# An antibody Fv against the sporulation protein YabP

The starting design was an antibody Fv that sat across two stretches of strand and loop on its target, sporulation protein YabP from Bacillota. All structures and binding outcomes here were computed, and none was measured experimentally.

Target: MNDDLANLGQNIILEDRSKLSISGVEQVDNFNENTISLGTVRGGITIKGEDLNISKLNLEDGNVIIDGTINSITYINKEATGGKGGGFLGKMFK

Starting design: VH: QVQLVQSGSELKKPGASVKVSCKASGYTFTNSILNWVRQAPGQGLEWMGWIIVKTAKPTYAQGFTGRFVFSLDTSVSTAYLQISSLKAEDTAVYYCARDLYDDDDYSYDLGILDVWGQGTTVTVSS VL: DIQMTQSPSTLSASVGDRVTITCRASQSIKDNLAWYQQKPGKAPKLLIYKASTLQSGVPSRFSGSGSGTEFTLTISSLQPDDFATYYCQQTYQSPATFGQGTKLEIK

Residues are numbered sequentially along each chain, without an antibody numbering scheme.

The first stretch, target E26 to E33, met CDR-H2 and the light chain. Heavy-chain W50 lay against target V28 and F31, and light-chain S94 paired its backbone with that of F31.

The second stretch, target D51 to E60, ran alongside CDR-H3. Heavy-chain Y108 and L110 made backbone hydrogen bonds with target L57 and S55 respectively, while heavy-chain D102, D105 and D109 formed salt bridges with target K56.

## Around target K56, E33 and D51

The first candidate combined heavy-chain D105N with light-chain Q93Y, and predicted binding was reduced. The neutral asparagine gave up the salt bridge to target K56. The tyrosine traded contact with target F31 for packing and a hydrogen bond at E33, which lost its bond to light-chain Q27. Losing the charge pair may have mattered, but neither swap was tested alone.

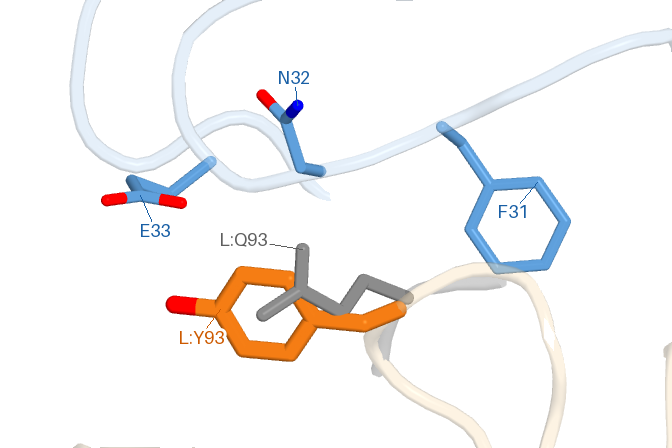
Light-chain Q93Y near target F31, N32 and E33, with the old side chain gray, the new one orange and target residues blue. In every panel, a dashed line is a polar contact in that particular model; the text goes by what most predictions agree on, which may be fewer bonds.

Pairing heavy-chain D109R with light-chain Q93Y also reduced predicted binding. The tyrosine behaved as before, while the arginine put a positive charge beside target K56 in place of a salt bridge. Heavy-chain L110 lost its backbone bond to target S55 and its packing against S55 and K56, suggesting that repulsion had disturbed the loop.

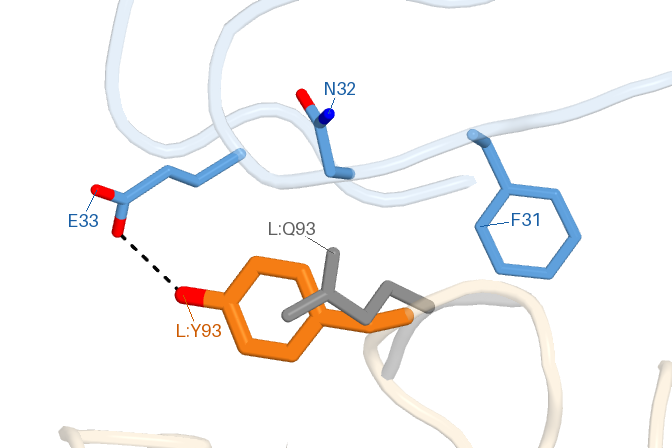
Light-chain Q93Y beside target F31, N32 and E33.

With light-chain Q27Y/K30N, predicted binding was reduced. Where glutamine had hydrogen-bonded to target E33, tyrosine rested against it and bonded to D51. The shorter asparagine lost the lysine's packing and hydrogen bond at target D51, a loss the new contacts may not have repaid.

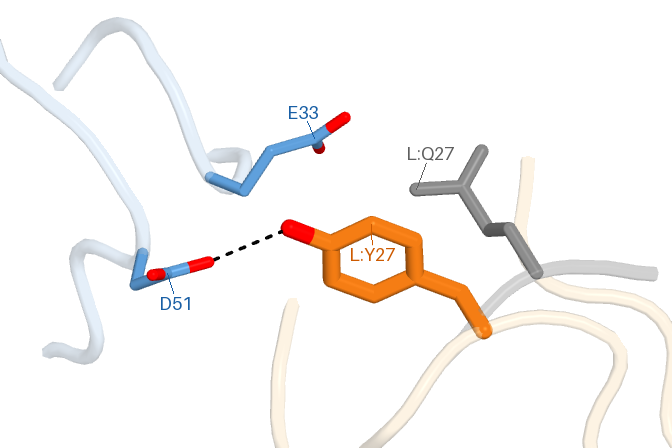
Light-chain Q27Y with target E33 and D51.

The single swap heavy-chain S107V reduced predicted binding. Serine had touched target K56 and N58, whereas the branched valine touched L57 and N58. Heavy-chain D105 also lost its salt bridge to target K56, as in the first candidate, hinting that this pair was useful and sensitive to its neighbors.

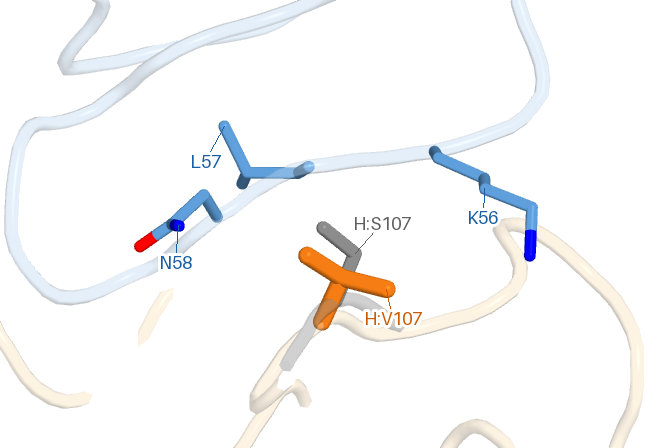
Heavy-chain S107V alongside target K56, L57 and N58.

Light-chain Y92R left predicted binding essentially unchanged. Arginine preserved the contacts with target L52 and N53 and exchanged packing against E33 for a salt bridge and a hydrogen bond with D51. Gains and losses apparently balanced, and the starting design remained the best design so far.

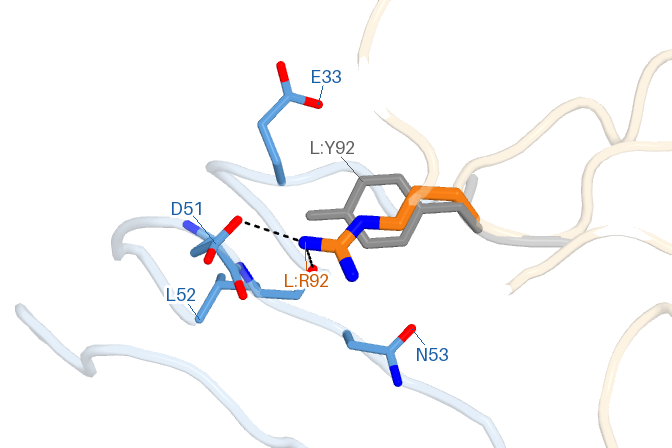
Light-chain Y92R among target E33, D51, L52 and N53.

## CDR-H2 and the loops beside it

For heavy-chain I52Y with light-chain N32Q, predicted binding was greatly reduced. The isoleucine had fitted against target Q27 and L57, while the asparagine had only grazed target N53. The candidate could not be placed reliably, so crowding by the larger aromatic ring is only a possible explanation.

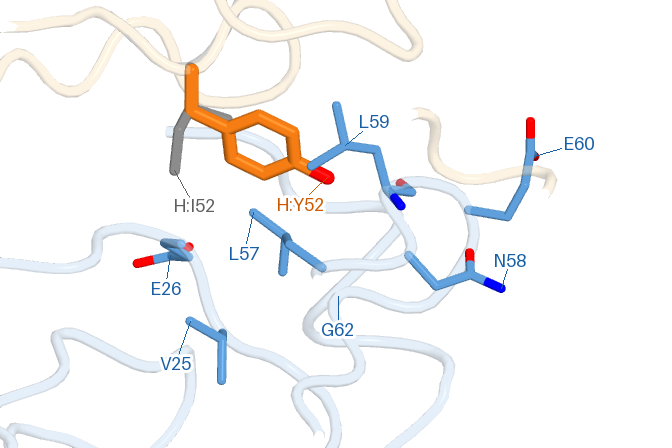
Heavy-chain I52Y, laid onto the earlier pose, near target E26, L57 and L59.

Heavy-chain I52N/K54L together with light-chain Q27M sharply reduced predicted binding, leaving no dependable model of the complex. These swaps made a hydrophobic contact residue polar and replaced residues that had hydrogen-bonded to target L59, E60 and E33. Their separate costs could not be told apart.

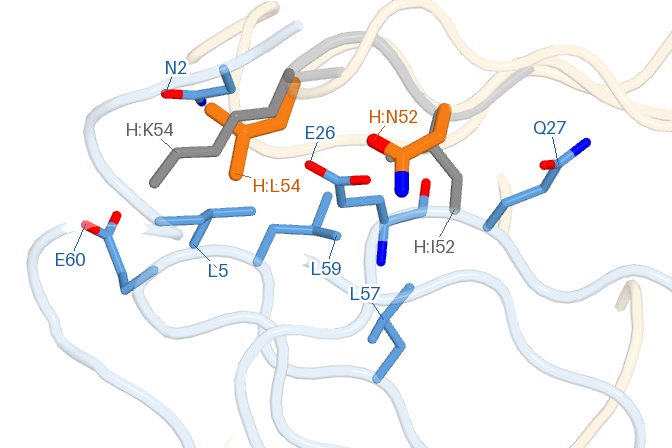
Heavy-chain I52N/K54L, laid onto the earlier pose, with target Q27, L57, L59 and E60.

Heavy-chain W50R alone greatly reduced predicted binding. Tryptophan had covered target V28 and F31 with its broad ring. The arginine's position was uncertain, but a flexible, charged side chain was probably a poor match for that nonpolar patch.

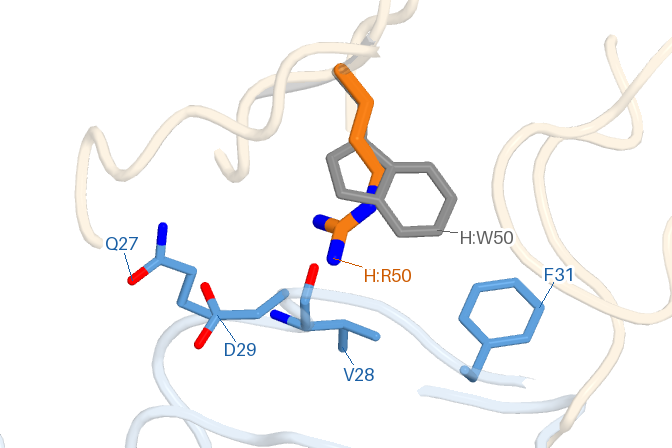
Heavy-chain W50R, laid onto the earlier pose, near target V28 and F31.

The next candidate carried heavy-chain S32G/K57R and light-chain S94Y, and predicted binding was much reduced. Previously, heavy-chain S32 had brushed target L59, heavy-chain K57 had lain along target E26 and Q27, and light-chain S94 had bonded to target F31. Glycine adds flexibility and tyrosine adds bulk, but without a trustworthy pose the cause stayed open.

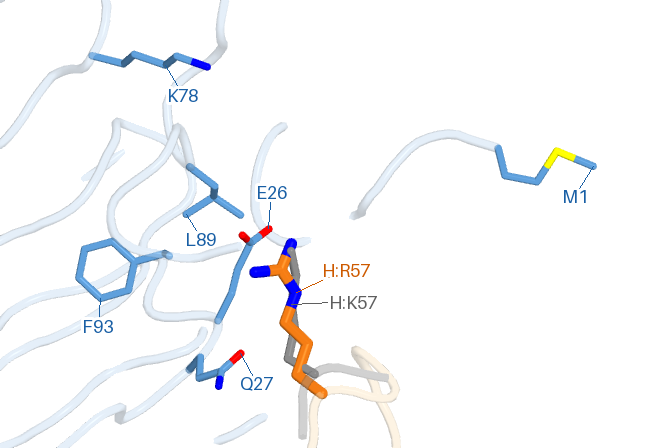
Heavy-chain K57R with target residues including E26 and Q27.

Combining heavy-chain S107P with light-chain Y92L/S94D reduced predicted binding severely, and no reliable arrangement emerged. Proline may have constrained the loop beside target K56, leucine removed the ring that had met target E33 and N53, and aspartate brought a charge toward target F31. Any of these could have contributed.

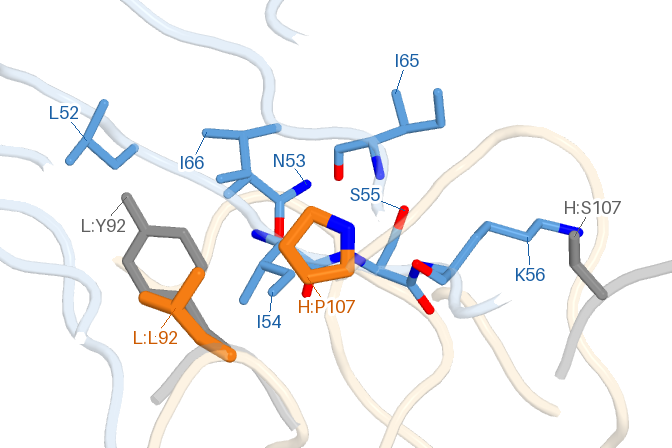
Heavy-chain S107P and light-chain Y92L, laid onto the earlier pose, near target L52 through K56.

After heavy-chain K54Q, predicted binding was reduced. Glutamine kept the hydrogen bond to the backbone of target L59 but lost the one to E60, along with packing against target N2 and L5. Lysine's reach and positive charge may have suited this loop better. The starting design was still the best design so far.

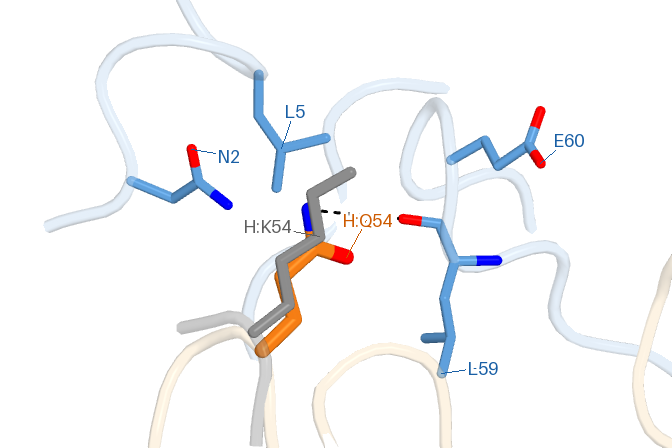
Heavy-chain K54Q with target N2, L5, L59 and E60.

## CDR-H3 and the patch at target V28 and F31

Heavy-chain T59P/Y108H/D109N improved predicted binding and became the best design so far. Histidine kept the tyrosine's backbone bond with target L57 and its packing against L59. Proline lost the threonine's contacts with target V28 and D29, and asparagine lost the salt bridge to target K56.

The Fv also shifted: heavy-chain I52, F70 and L110 gained contacts with target L59, F88 and V28 respectively, while heavy-chain K57 left target E26 and Q27. No single swap could be credited, but the salt bridge from heavy-chain position 109 was evidently dispensable in this combination.

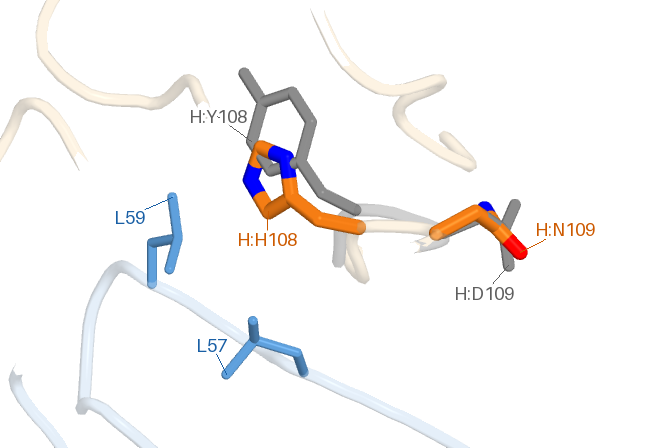
Heavy-chain Y108H/D109N near target L57 and L59, with the old binder laid onto the new pose.

On this new background, heavy-chain N31K/W50V greatly reduced predicted binding. The asparagine had only skimmed target L59 and E60, whereas the tryptophan had covered target V28 and F31 and bonded to the V28 backbone. The new contacts were too uncertain to read, but together with heavy-chain W50R, the result suggested a need for the large ring.

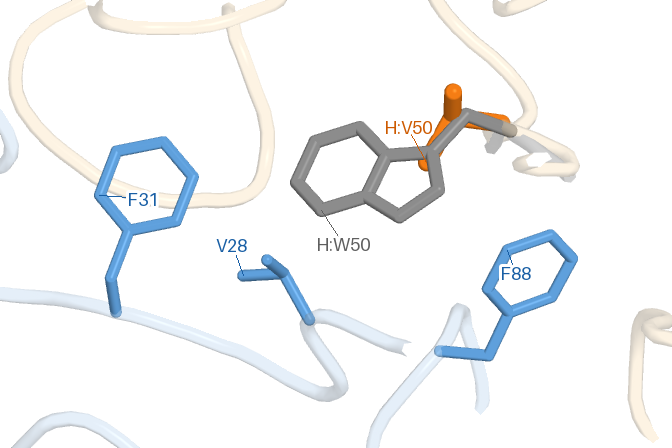
Heavy-chain W50V, laid onto the earlier pose, with target V28, F31 and F88.

With heavy-chain L110R, predicted binding was strongly reduced. Leucine had nestled among target V28, F31 and L57; arginine touched F31 and I54 instead. Placing a charge among hydrophobic residues was probably costly, and a new salt bridge between light-chain D1 and target K91 did not compensate.

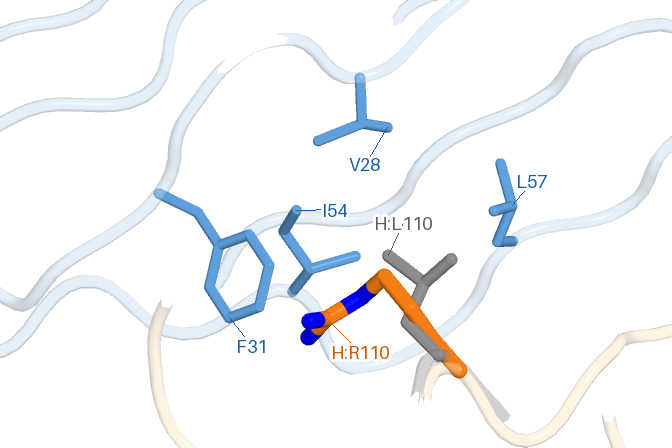
Heavy-chain L110R among target V28, F31, I54 and L57.

Heavy-chain D99N improved predicted binding and was carried forward. Neither residue made a steady target contact, so the effect was presumably indirect, perhaps through the charge or shape of CDR-H3. Elsewhere, heavy-chain D102 gained a salt bridge with target K56 and heavy-chain K54 settled against target L59, although heavy-chain L110 lost contact with target V28 and L57.

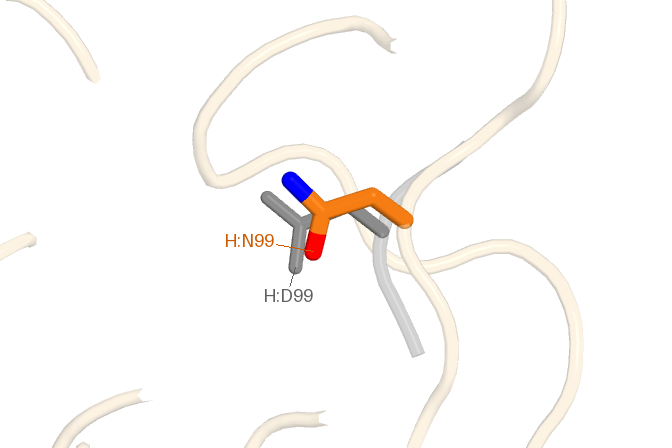
Heavy-chain D99N, with no target residue close enough to be drawn.

Adding heavy-chain P59T and light-chain S94M improved predicted binding again, and both joined the best design so far. Proline had only brushed target G85 and G86; the restored threonine bonded to the target V28 backbone and touched D29. Methionine retained the backbone pairing with target F31 and, though it lost serine's additional hydrogen bond, spread its longer side chain over D29, N30 and F31.

The pose shifted, returning heavy-chain K57 to target E26 and Q27. Fuller coverage of this strand may explain the gain, which could not be assigned to either swap alone.

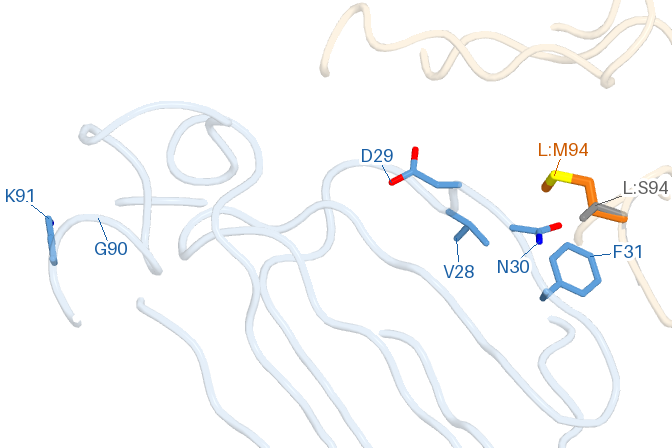
Light-chain S94M with target residues including D29, N30 and F31.

Heavy-chain I52Q/L110R left predicted binding greatly reduced. Isoleucine had touched target Q27 and L59, and leucine had lain along target I54 to K56. No convincing pose remained to inspect, but both swaps replaced hydrophobic side chains with polar ones, and the arginine had already been costly alone.

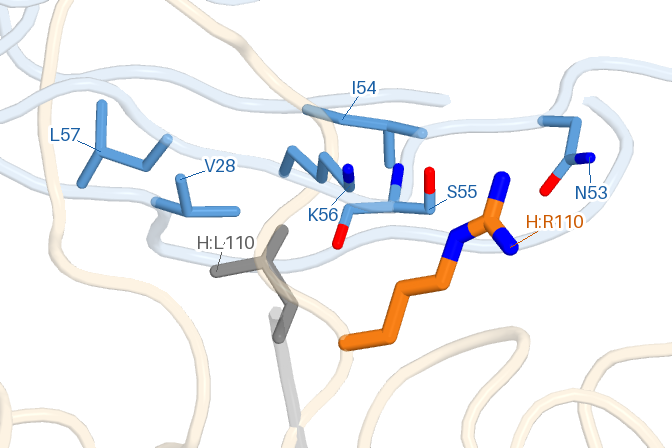
Heavy-chain L110R, laid onto the earlier pose, near target V28 and N53 through L57.

## The whole interface

The best design overall carried heavy-chain D99N/Y108H/D109N and light-chain S94M, with heavy-chain T59 restored. Its predicted binding was greatly improved over the start, and its interface was modelled with confidence.

Final design: VH: QVQLVQSGSELKKPGASVKVSCKASGYTFTNSILNWVRQAPGQGLEWMGWIIVKTAKPTYAQGFTGRFVFSLDTSVSTAYLQISSLKAEDTAVYYCARNLYDDDDYSHNLGILDVWGQGTTVTVSS VL: DIQMTQSPSTLSASVGDRVTITCRASQSIKDNLAWYQQKPGKAPKLLIYKASTLQSGVPSRFSGSGSGTEFTLTISSLQPDDFATYYCQQTYQMPATFGQGTKLEIK

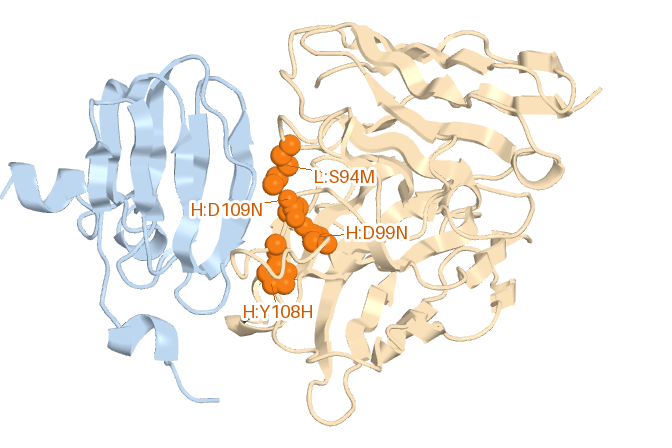
The final complex, with the target pale blue, the binder pale orange and side chains that differ from the start as orange spheres.

The predictions favored a binder that paired its backbone with both target stretches: heavy-chain H108 and L110 with target L57 and S55, and light-chain M94 with target F31. They also favored hydrophobic side chains at heavy-chain positions 50 and 110 and, less certainly, 52. Heavy-chain W50 was not among the final contacts, yet both candidates replacing it fared very poorly.

Charge was favored in particular places. Acidic heavy-chain D102 and D105 met target K56, light-chain K30 met target D51, and the long, basic heavy-chain K54 reached the backbone of target L59 and E60. Neutral asparagine was preferred at heavy-chain position 99. Heavy-chain T59, H108 and N109 and light-chain M94 were supported only in combinations.

The predictions argued against arginine at heavy-chain position 50 or 110, valine at heavy-chain position 107 and, more tentatively, a positive charge beside target K56. They favored keeping the hydrophobic contacts and backbone pairing intact, with acids placed where they could reach that lysine.